Q: The target is an exosome protein from an unclassified Candidatus Bathyarchaeota archaeon, with this sequence: MPRNPRDLVEIEAYAHATEDPDRVKAAIENILPERFKGNVVYIREKLEGHYGNPIIVYRVNVENASEEFLLSLLERMSWEDKVSLRRNLDMHIGRHKILYLRFDKQEAYLGRLRAGYSDPICVRLKLKPHVFKKLPSLLELEGG

The starting antibody Fv is: VH: EVQLVESGGGLVQPKGSLKLSCAASGFTLSLGIYNWVRQAPGKGLEWVARIVILLEGDVTYYADSVKDRFTISRDDSQSMLYLQMNNLKTEDTAMYYCVRRFKGYWGQGTSVTVSS VL: DIQMTQSPASLSASVGETVTITCRASGNIYFRLAWFQQKQGKSPQLLVYNADDLKDGVPSRFSGSGSGTQYSLKINSLQPEDFGSYYCQHRNFDGGTFGGGTKLEIK

Folding the sequences together gives this model.
Amino acid sequence: MPRNPRDLVEIEAYAHATEDPDRVKAAIENILPERFKGNVVYIREKLEGHYGNPIIVYRVNVENASEEFLLSLLERMSWEDKVSLRRNLDMHIGRHKILYLRFDKQEAYLGRLRAGYSDPICVRLKLKPHVFKKLPSLLELEGG
Amino acid sequence: EVQLVESGGGLVQPKGSLKLSCAASGFTLSLGIYNWVRQAPGKGLEWVARIVILLEGDVTYYADSVKDRFTISRDDSQSMLYLQMNNLKTEDTAMYYCVRRFKGYWGQGTSVTVSS
Amino acid sequence: DIQMTQSPASLSASVGETVTITCRASGNIYFRLAWFQQKQGKSPQLLVYNADDLKDGVPSRFSGSGSGTQYSLKINSLQPEDFGSYYCQHRNFDGGTFGGGTKLEIK
């Protein structure tokens, strides 16, 4: 029942015409918490860019998982990226208690979670209000 | 100031039961990740159980060697973690540590000896 | 399950020497590796996480490296307080698998 928008995880990434779509999908797999690997549905859309070039968009939606994803991502993020996220938290929060995270596609393919802003893997976490309230304190925790 | 203190270890006969406690101070358990790890005398470290504490519910994981015999749980109001150990075997003899992910806090350990 | 093979099982070295401890995983673990130090009679302490992130307060003479299936902990210029046991851990959804350990002893 997808009627609880407060607990949804949405992941999106683009594979441009010069990229291997399988590598982009593998990068997304490396972001997933371990128990979700191989256990999520990939929505694959083929789009046409401005000059008619093909673009593939991968989307993953996971219901009732936002708290677990958040803790898993915080376990794996570098301390530097967590400090930056904490300092700039207002820029990562949208309407309806959505936390926006962006990860470098190349690092994710290698298995590392590193913040990235150029053609990133986008992760949207819809958080329950009480989780959202605790977010600043969770971001002060170092280490894995 | 931040501490984890294990207790409840002791000598117990095979097939017996024991409940270990881990008292947490200086932080709130909720929205956290905790583990029990054990170390048999003269041996290496072995992961036992994990609890991911969510605000509504918990997600628990167990090593195959203890599955269906051990139960990890918590009491937020008392800031306590527990490990209920049933049907104990001699190979469960070990020092048991309570471990908090993030910051890497380990308790001092509590000793369990399973022997007739 | 991923198996972790840690080597050597024991190592003798003198103060001031540089040593390297390795862990090999049975499959790619994508930098999901931690290193722990356990001094005799004490609880383990985290040194390195994410393969190469040094925990705050750990001396810079410790460093982690590696990728794929092979990872290393390097200790430069050994100090008297560095002797003890070292463990690697693959971090997984179930808390992870430890290597067999390395006992670092004074020569």

Where do they meet?

A: The site spans target helices bearing hydrophobic Leu71, Leu74, Val131 and Leu138 and acidic Glu67 and Glu75, plus loops around Arg112 and Leu141 to Gly144. Numbering is sequential along each chain, and residues without a chain label are the target's. All structures and outcomes here are computed, with no experimental check. Each variant is compared with the parent, the best design so far.

Q: Heavy-chain Leu31 rests against Glu67, Val131, Lys134 and Leu138, and light-chain Tyr30 against Gly111. What do heavy-chain Leu31Ile and light-chain Tyr30Ile do?

A: They bring a large predicted loss. Light-chain Ile30 keeps Gly111, but heavy-chain Ile31 holds only Val131 and Leu71. Branching nearer the backbone may suit this patch poorly.

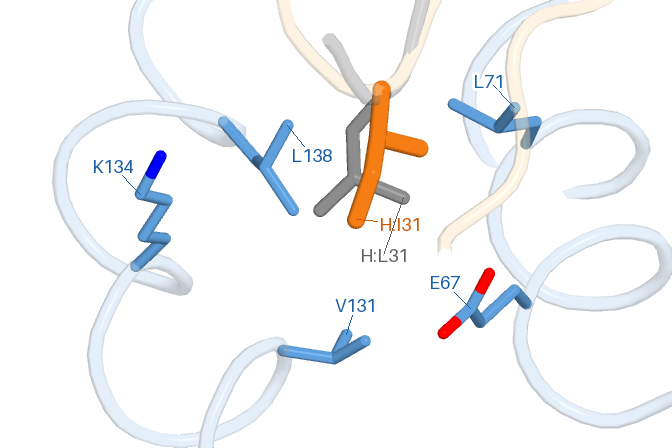
Heavy-chain Leu31Ile near Val131 and Leu138, with the old side chain gray, the new orange and target residues blue. In every panel, a dashed line is a polar contact in that particular model; the discussion ignores those that don't recur across predictions.

Q: What about heavy-chain Ile53Val and Leu54Trp, where the old residues graze Leu71 and lie against Glu67, respectively?

A: Predicted binding is sharply reduced. No reliable pose emerges, so crowding by tryptophan is only a guess.

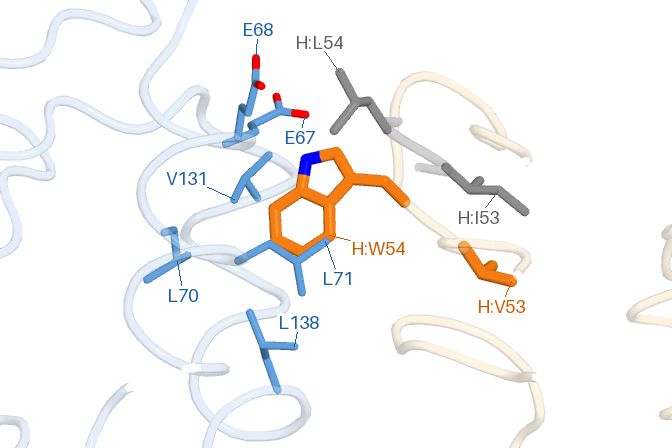
Heavy-chain Ile53Val and Leu54Trp beside Glu67 and Leu71.

Q: Light-chain Tyr49 hydrogen-bonds to Glu142 and covers Gly143 and Gly144, while light-chain Asp52 brushes Arg112 and Arg114. And with light-chain Tyr49Arg and Asp52Lys?

A: Predicted affinity decreases greatly. Light-chain Arg49 pairs with Glu142 but sits near Lys82, and light-chain Lys52 approaches Arg112. Repulsion probably outweighs the salt bridge.

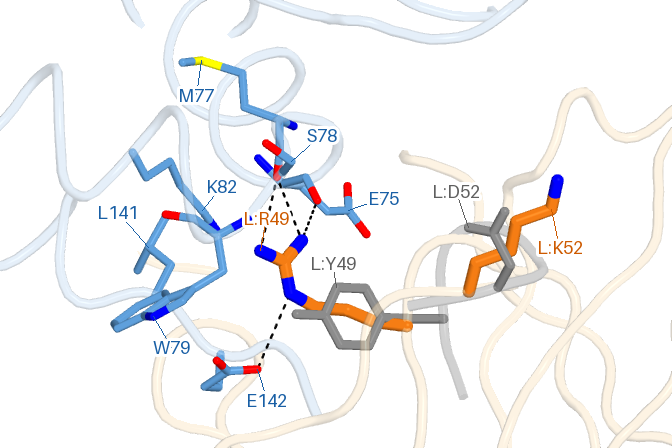
Light-chain Tyr49Arg and Asp52Lys, with Lys82 and Glu142.

Q: Heavy-chain Gly32 hardly reaches Leu71. Heavy-chain Arg101, in CDR-H3, makes a salt bridge to Glu75 and bonds to the Gly144 backbone. How do heavy-chain Gly32Met and Arg101Tyr fare?

A: Predicted binding is essentially unchanged. The methionine makes little contact, while the tyrosine lies against Glu75 and Gly144 and hydrogen-bonds to Glu75. The charge seems dispensable.

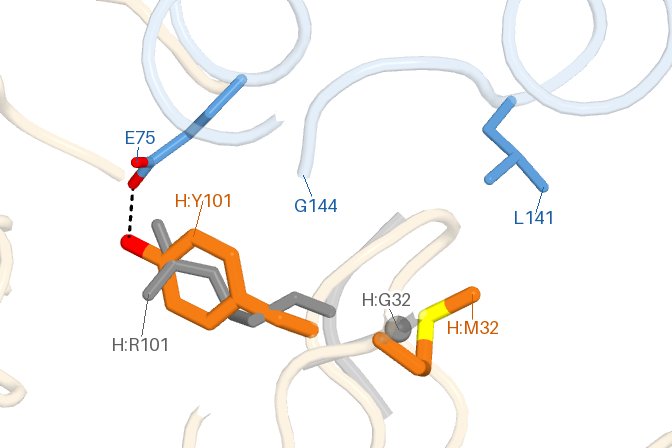
Heavy-chain Arg101Tyr and Gly32Met, with Glu75 and Gly144.

Q: What of heavy-chain Leu54His, beside Glu67, with heavy-chain Arg100Met, where the arginine skims Leu141?

A: The pair is predicted to diminish binding severely. The placement is too uncertain for contacts to explain why.

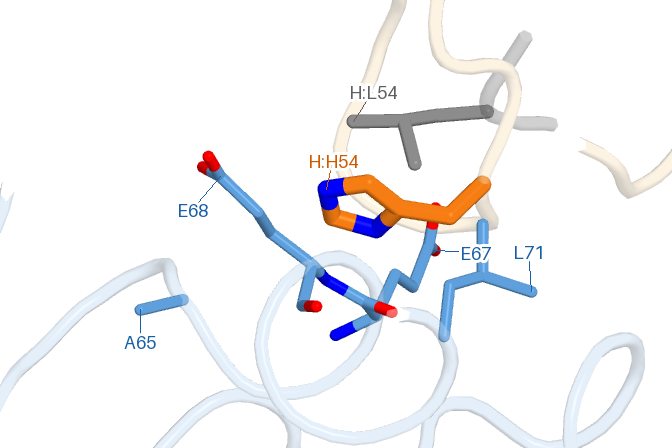
Heavy-chain Leu54His laid onto the parent's pose, near Glu67 and Leu71.

Q: Heavy-chain Phe102 nestles against Leu74, Glu75 and Leu141, and light-chain Phe93 just reaches Glu34. What follows from heavy-chain Phe102Trp and light-chain Phe93Tyr?

A: A large predicted loss, with no dependable pose. Tryptophan might be too big for that hydrophobic patch.

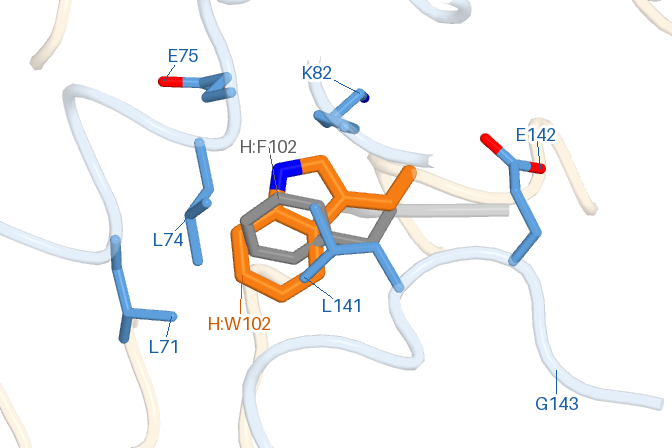
Heavy-chain Phe102Trp among Leu74, Glu75 and Leu141.

Q: Heavy-chain Leu55 touches His130 and Val131 and, like heavy-chain Leu54, contacts Glu67. How about heavy-chain Leu54Phe and Leu55Tyr?

A: Predicted affinity decreases steeply, and the pose is uncertain. Three different rings at heavy-chain 54 now share this outcome, suggesting a preference for leucine, though each comes with another substitution.

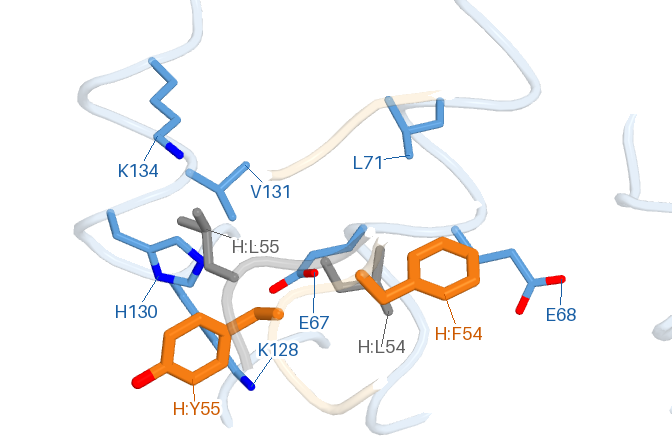
Heavy-chain Leu54Phe and Leu55Tyr near Glu67, His130 and Val131.

Q: Heavy-chain Thr28 grazes Lys134, and heavy-chain Glu56 forms a salt bridge with Lys128. What happens with heavy-chain Thr28Ser and Glu56Gly?

A: Predicted binding is improved, and this variant becomes the parent. The serine still grazes Lys134. The glycine gives up the salt bridge, but its backbone hydrogen-bonds to Glu67, perhaps because CDR-H2 can settle closer.

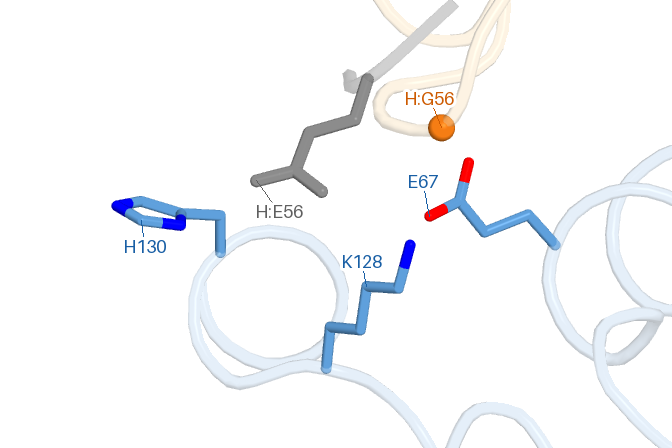
Heavy-chain Glu56Gly with Glu67, Lys128 and His130.

Q: Heavy-chain Ile33 sits on Leu71, and light-chain Tyr30 on Gly111. What do heavy-chain Ile33Leu and light-chain Tyr30Phe give?

A: A predicted loss. The phenylalanine keeps Gly111, but the leucine only brushes Leu71 and Glu75, and light-chain Tyr49 loses its bond to Glu142. Looser packing on Leu71 is a plausible cause.

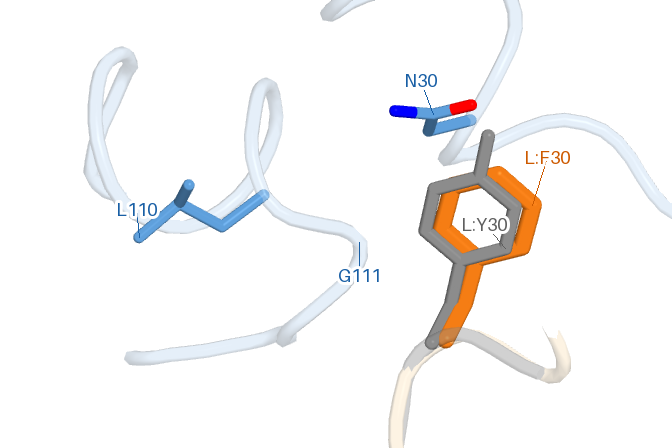
Light-chain Tyr30Phe beside Leu110 and Gly111.

Q: And heavy-chain Gly104Gln, at a position without steady contact, with light-chain Tyr30Leu at Gly111?

A: They are predicted to boost binding, and both carry forward. The leucine keeps Gly111, and the glutamine skims Glu142 and Gly144. Elsewhere, heavy-chain Phe102 gains Gly143 and light-chain Asp53 pairs with Arg114, so the benefit may be indirect.

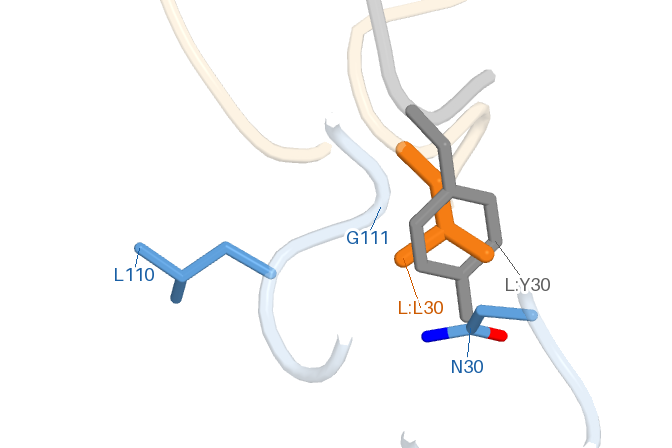
Light-chain Tyr30Leu near Asn30, Leu110 and Gly111.

Q: Heavy-chain Asp58 has no lasting contact, while heavy-chain Arg101 holds Glu75 and Gly144. What about heavy-chain Asp58Asn and Arg101Ile?

A: Predicted affinity increases, making this the new parent. The asparagine stays clear of the target. The isoleucine rests against Glu75, as heavy-chain Ile33 now does too. Heavy-chain Arg50 and light-chain Arg91 pair with Glu75, which may leave packing as the more useful job here.

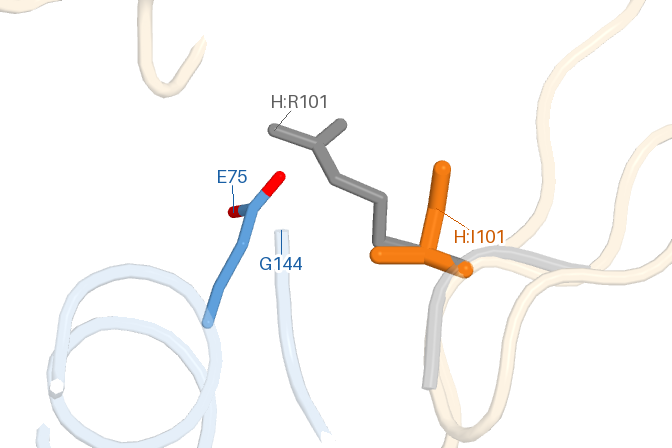
Heavy-chain Arg101Ile with Glu75 and Gly144.

Q: Heavy-chain Ser28 lies at the edge of Lys134, and heavy-chain Leu31 meets Val131, Lys134 and Leu138. How do heavy-chain Ser28Tyr and Leu31Phe compare?

A: Predicted binding is reduced. The tyrosine finds no steady partner. The phenylalanine adds Glu67, Leu70 and Leu71 but loses Lys134, so broader contact need not mean a better fit.

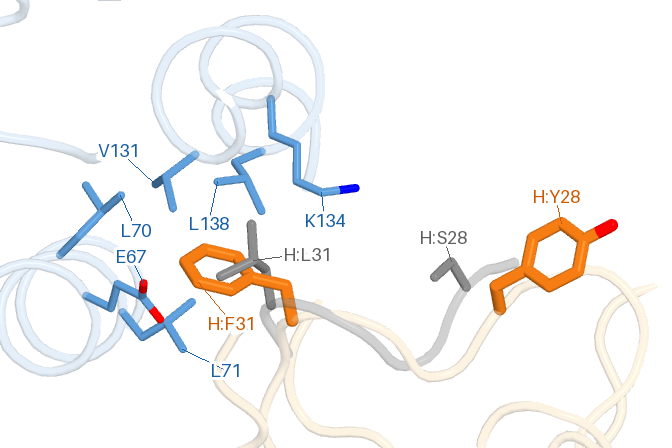
Heavy-chain Leu31Phe and Ser28Tyr, with Leu71, Val131 and Leu138.

Q: Heavy-chain Arg50 pairs with Glu75, and light-chain Asp52 now with Arg112 and Arg114. What comes of heavy-chain Arg50Ser and light-chain Asp52Arg?

A: They are predicted to diminish binding. The salt bridges from both positions vanish, and the new arginine faces Arg112. As with lysine there, like charges probably repel.

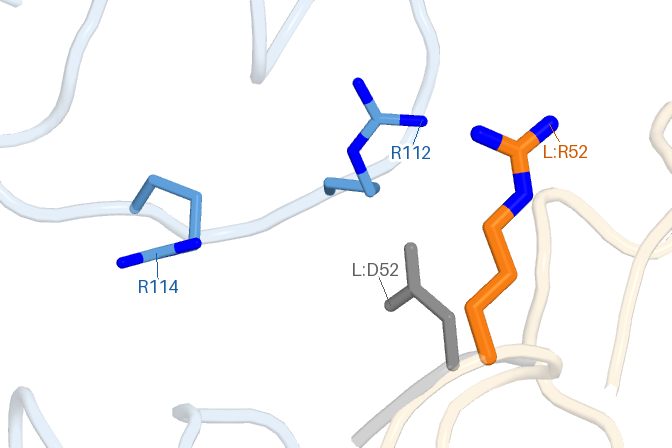
Light-chain Asp52Arg beside Arg112 and Arg114.

Q: In CDR-L3, light-chain Phe93 now touches Pro33 and Ser72, and light-chain Asp94 touches Glu34. What about light-chain Phe93Tyr and Asp94Thr?

A: Predicted binding is about the same, so the parent stays. Those contacts persist, and the tyrosine adds a hydrogen bond to Glu68 without evident benefit. Its tolerance here casts suspicion on heavy-chain Phe102Trp, its earlier partner.

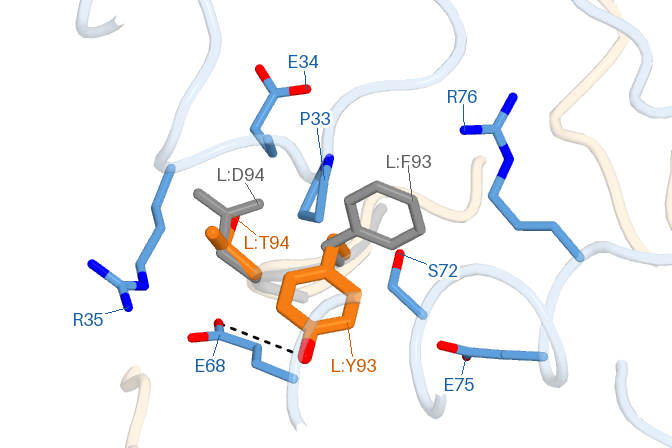
Light-chain Phe93Tyr and Asp94Thr near Pro33, Glu34 and Glu68.

Q: Light-chain Leu30 covers Gly111, while light-chain Asp56 touches Trp79 and bonds to Glu142 through its backbone. What do light-chain Leu30Phe and Asp56Lys do?

A: Predicted affinity holds roughly level. The Trp79 contact goes, but the Gly111 contact stays, as does the backbone bond, which likely needs no particular side chain.

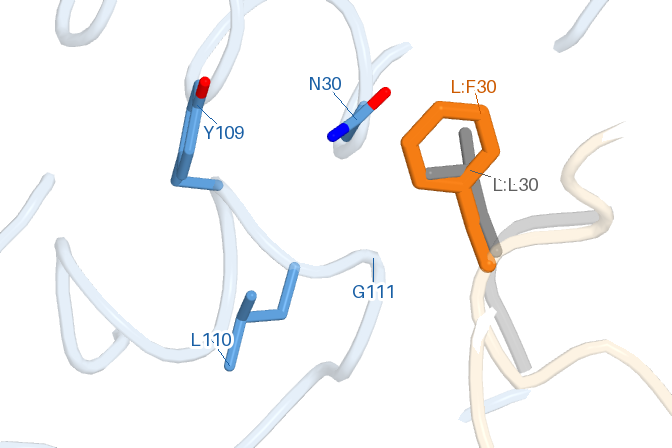
Light-chain Leu30Phe with Tyr109, Leu110 and Gly111.

Q: Heavy-chain Phe102 contacts Leu71, Leu74, Glu75, Leu141 and Gly143. Light-chain Tyr49 bonds to Glu142 and the Trp79 backbone. And heavy-chain Phe102Tyr with light-chain Tyr49Trp?

A: The result is a predicted loss. The new tyrosine lets go of Leu71, Leu141 and Gly143, and the tryptophan trades Glu142 for Glu75. A hydroxyl may sit poorly among the leucines, though either substitution could be responsible.

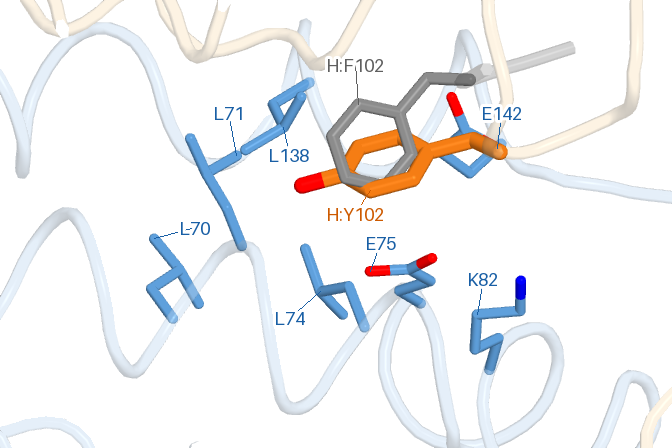
Heavy-chain Phe102Tyr among Leu71, Leu74 and Glu75.

Q: What about heavy-chain Leu31Tyr, replacing the leucine on Val131, Lys134 and Leu138, with heavy-chain Ile101Asn at Glu75?

A: Predicted binding is greatly reduced. The tyrosine shifts to Leu71 and Leu141, keeping Leu138. The asparagine hydrogen-bonds to Glu75 in place of packing, and heavy-chain Phe102 loses Leu74. The hydrophobic center appears disturbed.

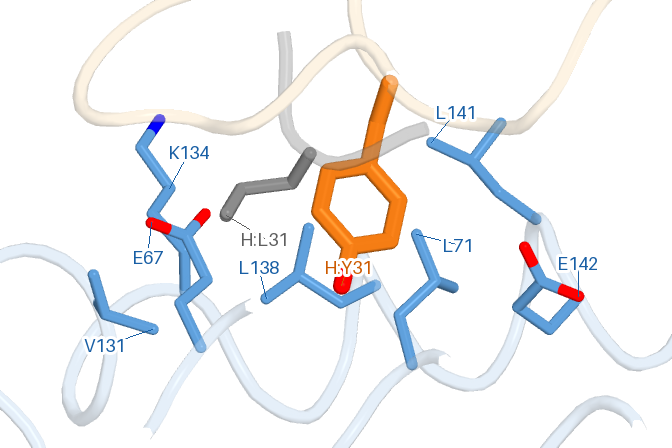
Heavy-chain Leu31Tyr near Leu71, Leu138 and Leu141.

Q: Which design is best overall?

A: The one carrying heavy-chain Thr28Ser, Glu56Gly, Asp58Asn, Arg101Ile and Gly104Gln with light-chain Tyr30Leu. It shows a large predicted gain over the start and a confidently modelled interface. Its sequence is: VH: EVQLVESGGGLVQPKGSLKLSCAASGFSLSLGIYNWVRQAPGKGLEWVARIVILLGGNVTYYADSVKDRFTISRDDSQSMLYLQMNNLKTEDTAMYYCVRIFKQYWGQGTSVTVSS VL: DIQMTQSPASLSASVGETVTITCRASGNILFRLAWFQQKQGKSPQLLVYNADDLKDGVPSRFSGSGSGTQYSLKINSLQPEDFGSYYCQHRNFDGGTFGGGTKLEIK

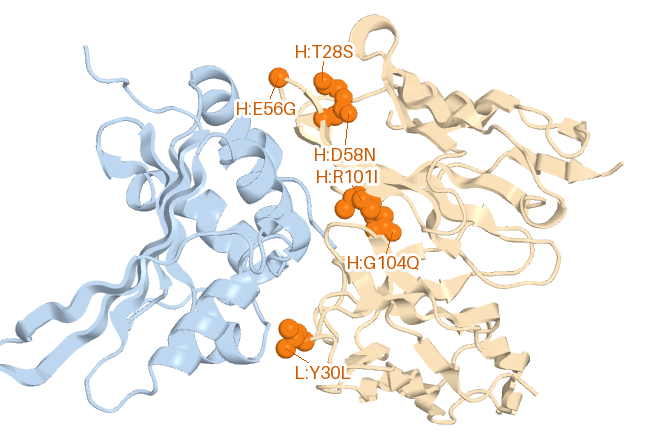
The final complex, with the target pale blue, the binder pale orange and side chains differing from the start as orange spheres.

Q: What does this target want from a binder?

A: The substitutions come in pairs, so single-position preferences are inferences. The predictions favor closely fitted hydrophobic side chains on the heavy chain: Leu31, Ile33, Leu54, Leu55 and Phe102, against the target surface formed by Glu67, Leu71, Leu74, Val131, Leu138 and Leu141. Heavy-chain 101 seems to need packing against Glu75 more than charge, and glycine at heavy-chain 56 appears to suit the turn near Glu67.

Around that center, they favor complementary polar groups: heavy-chain Arg50 and light-chain Arg91 at Glu75, light-chain Asp52 and Asp53 at the Arg112 and Arg114 patch, and light-chain Tyr49 at Glu142. Light-chain 30, 56, 93 and 94 look more tolerant.

They disfavor rings at heavy-chain 31 and 54, reshaping the aliphatic side chains at heavy-chain 31 and 33, anything larger than phenylalanine at heavy-chain 102, replacing light-chain Tyr49, and positive charge at light-chain 52.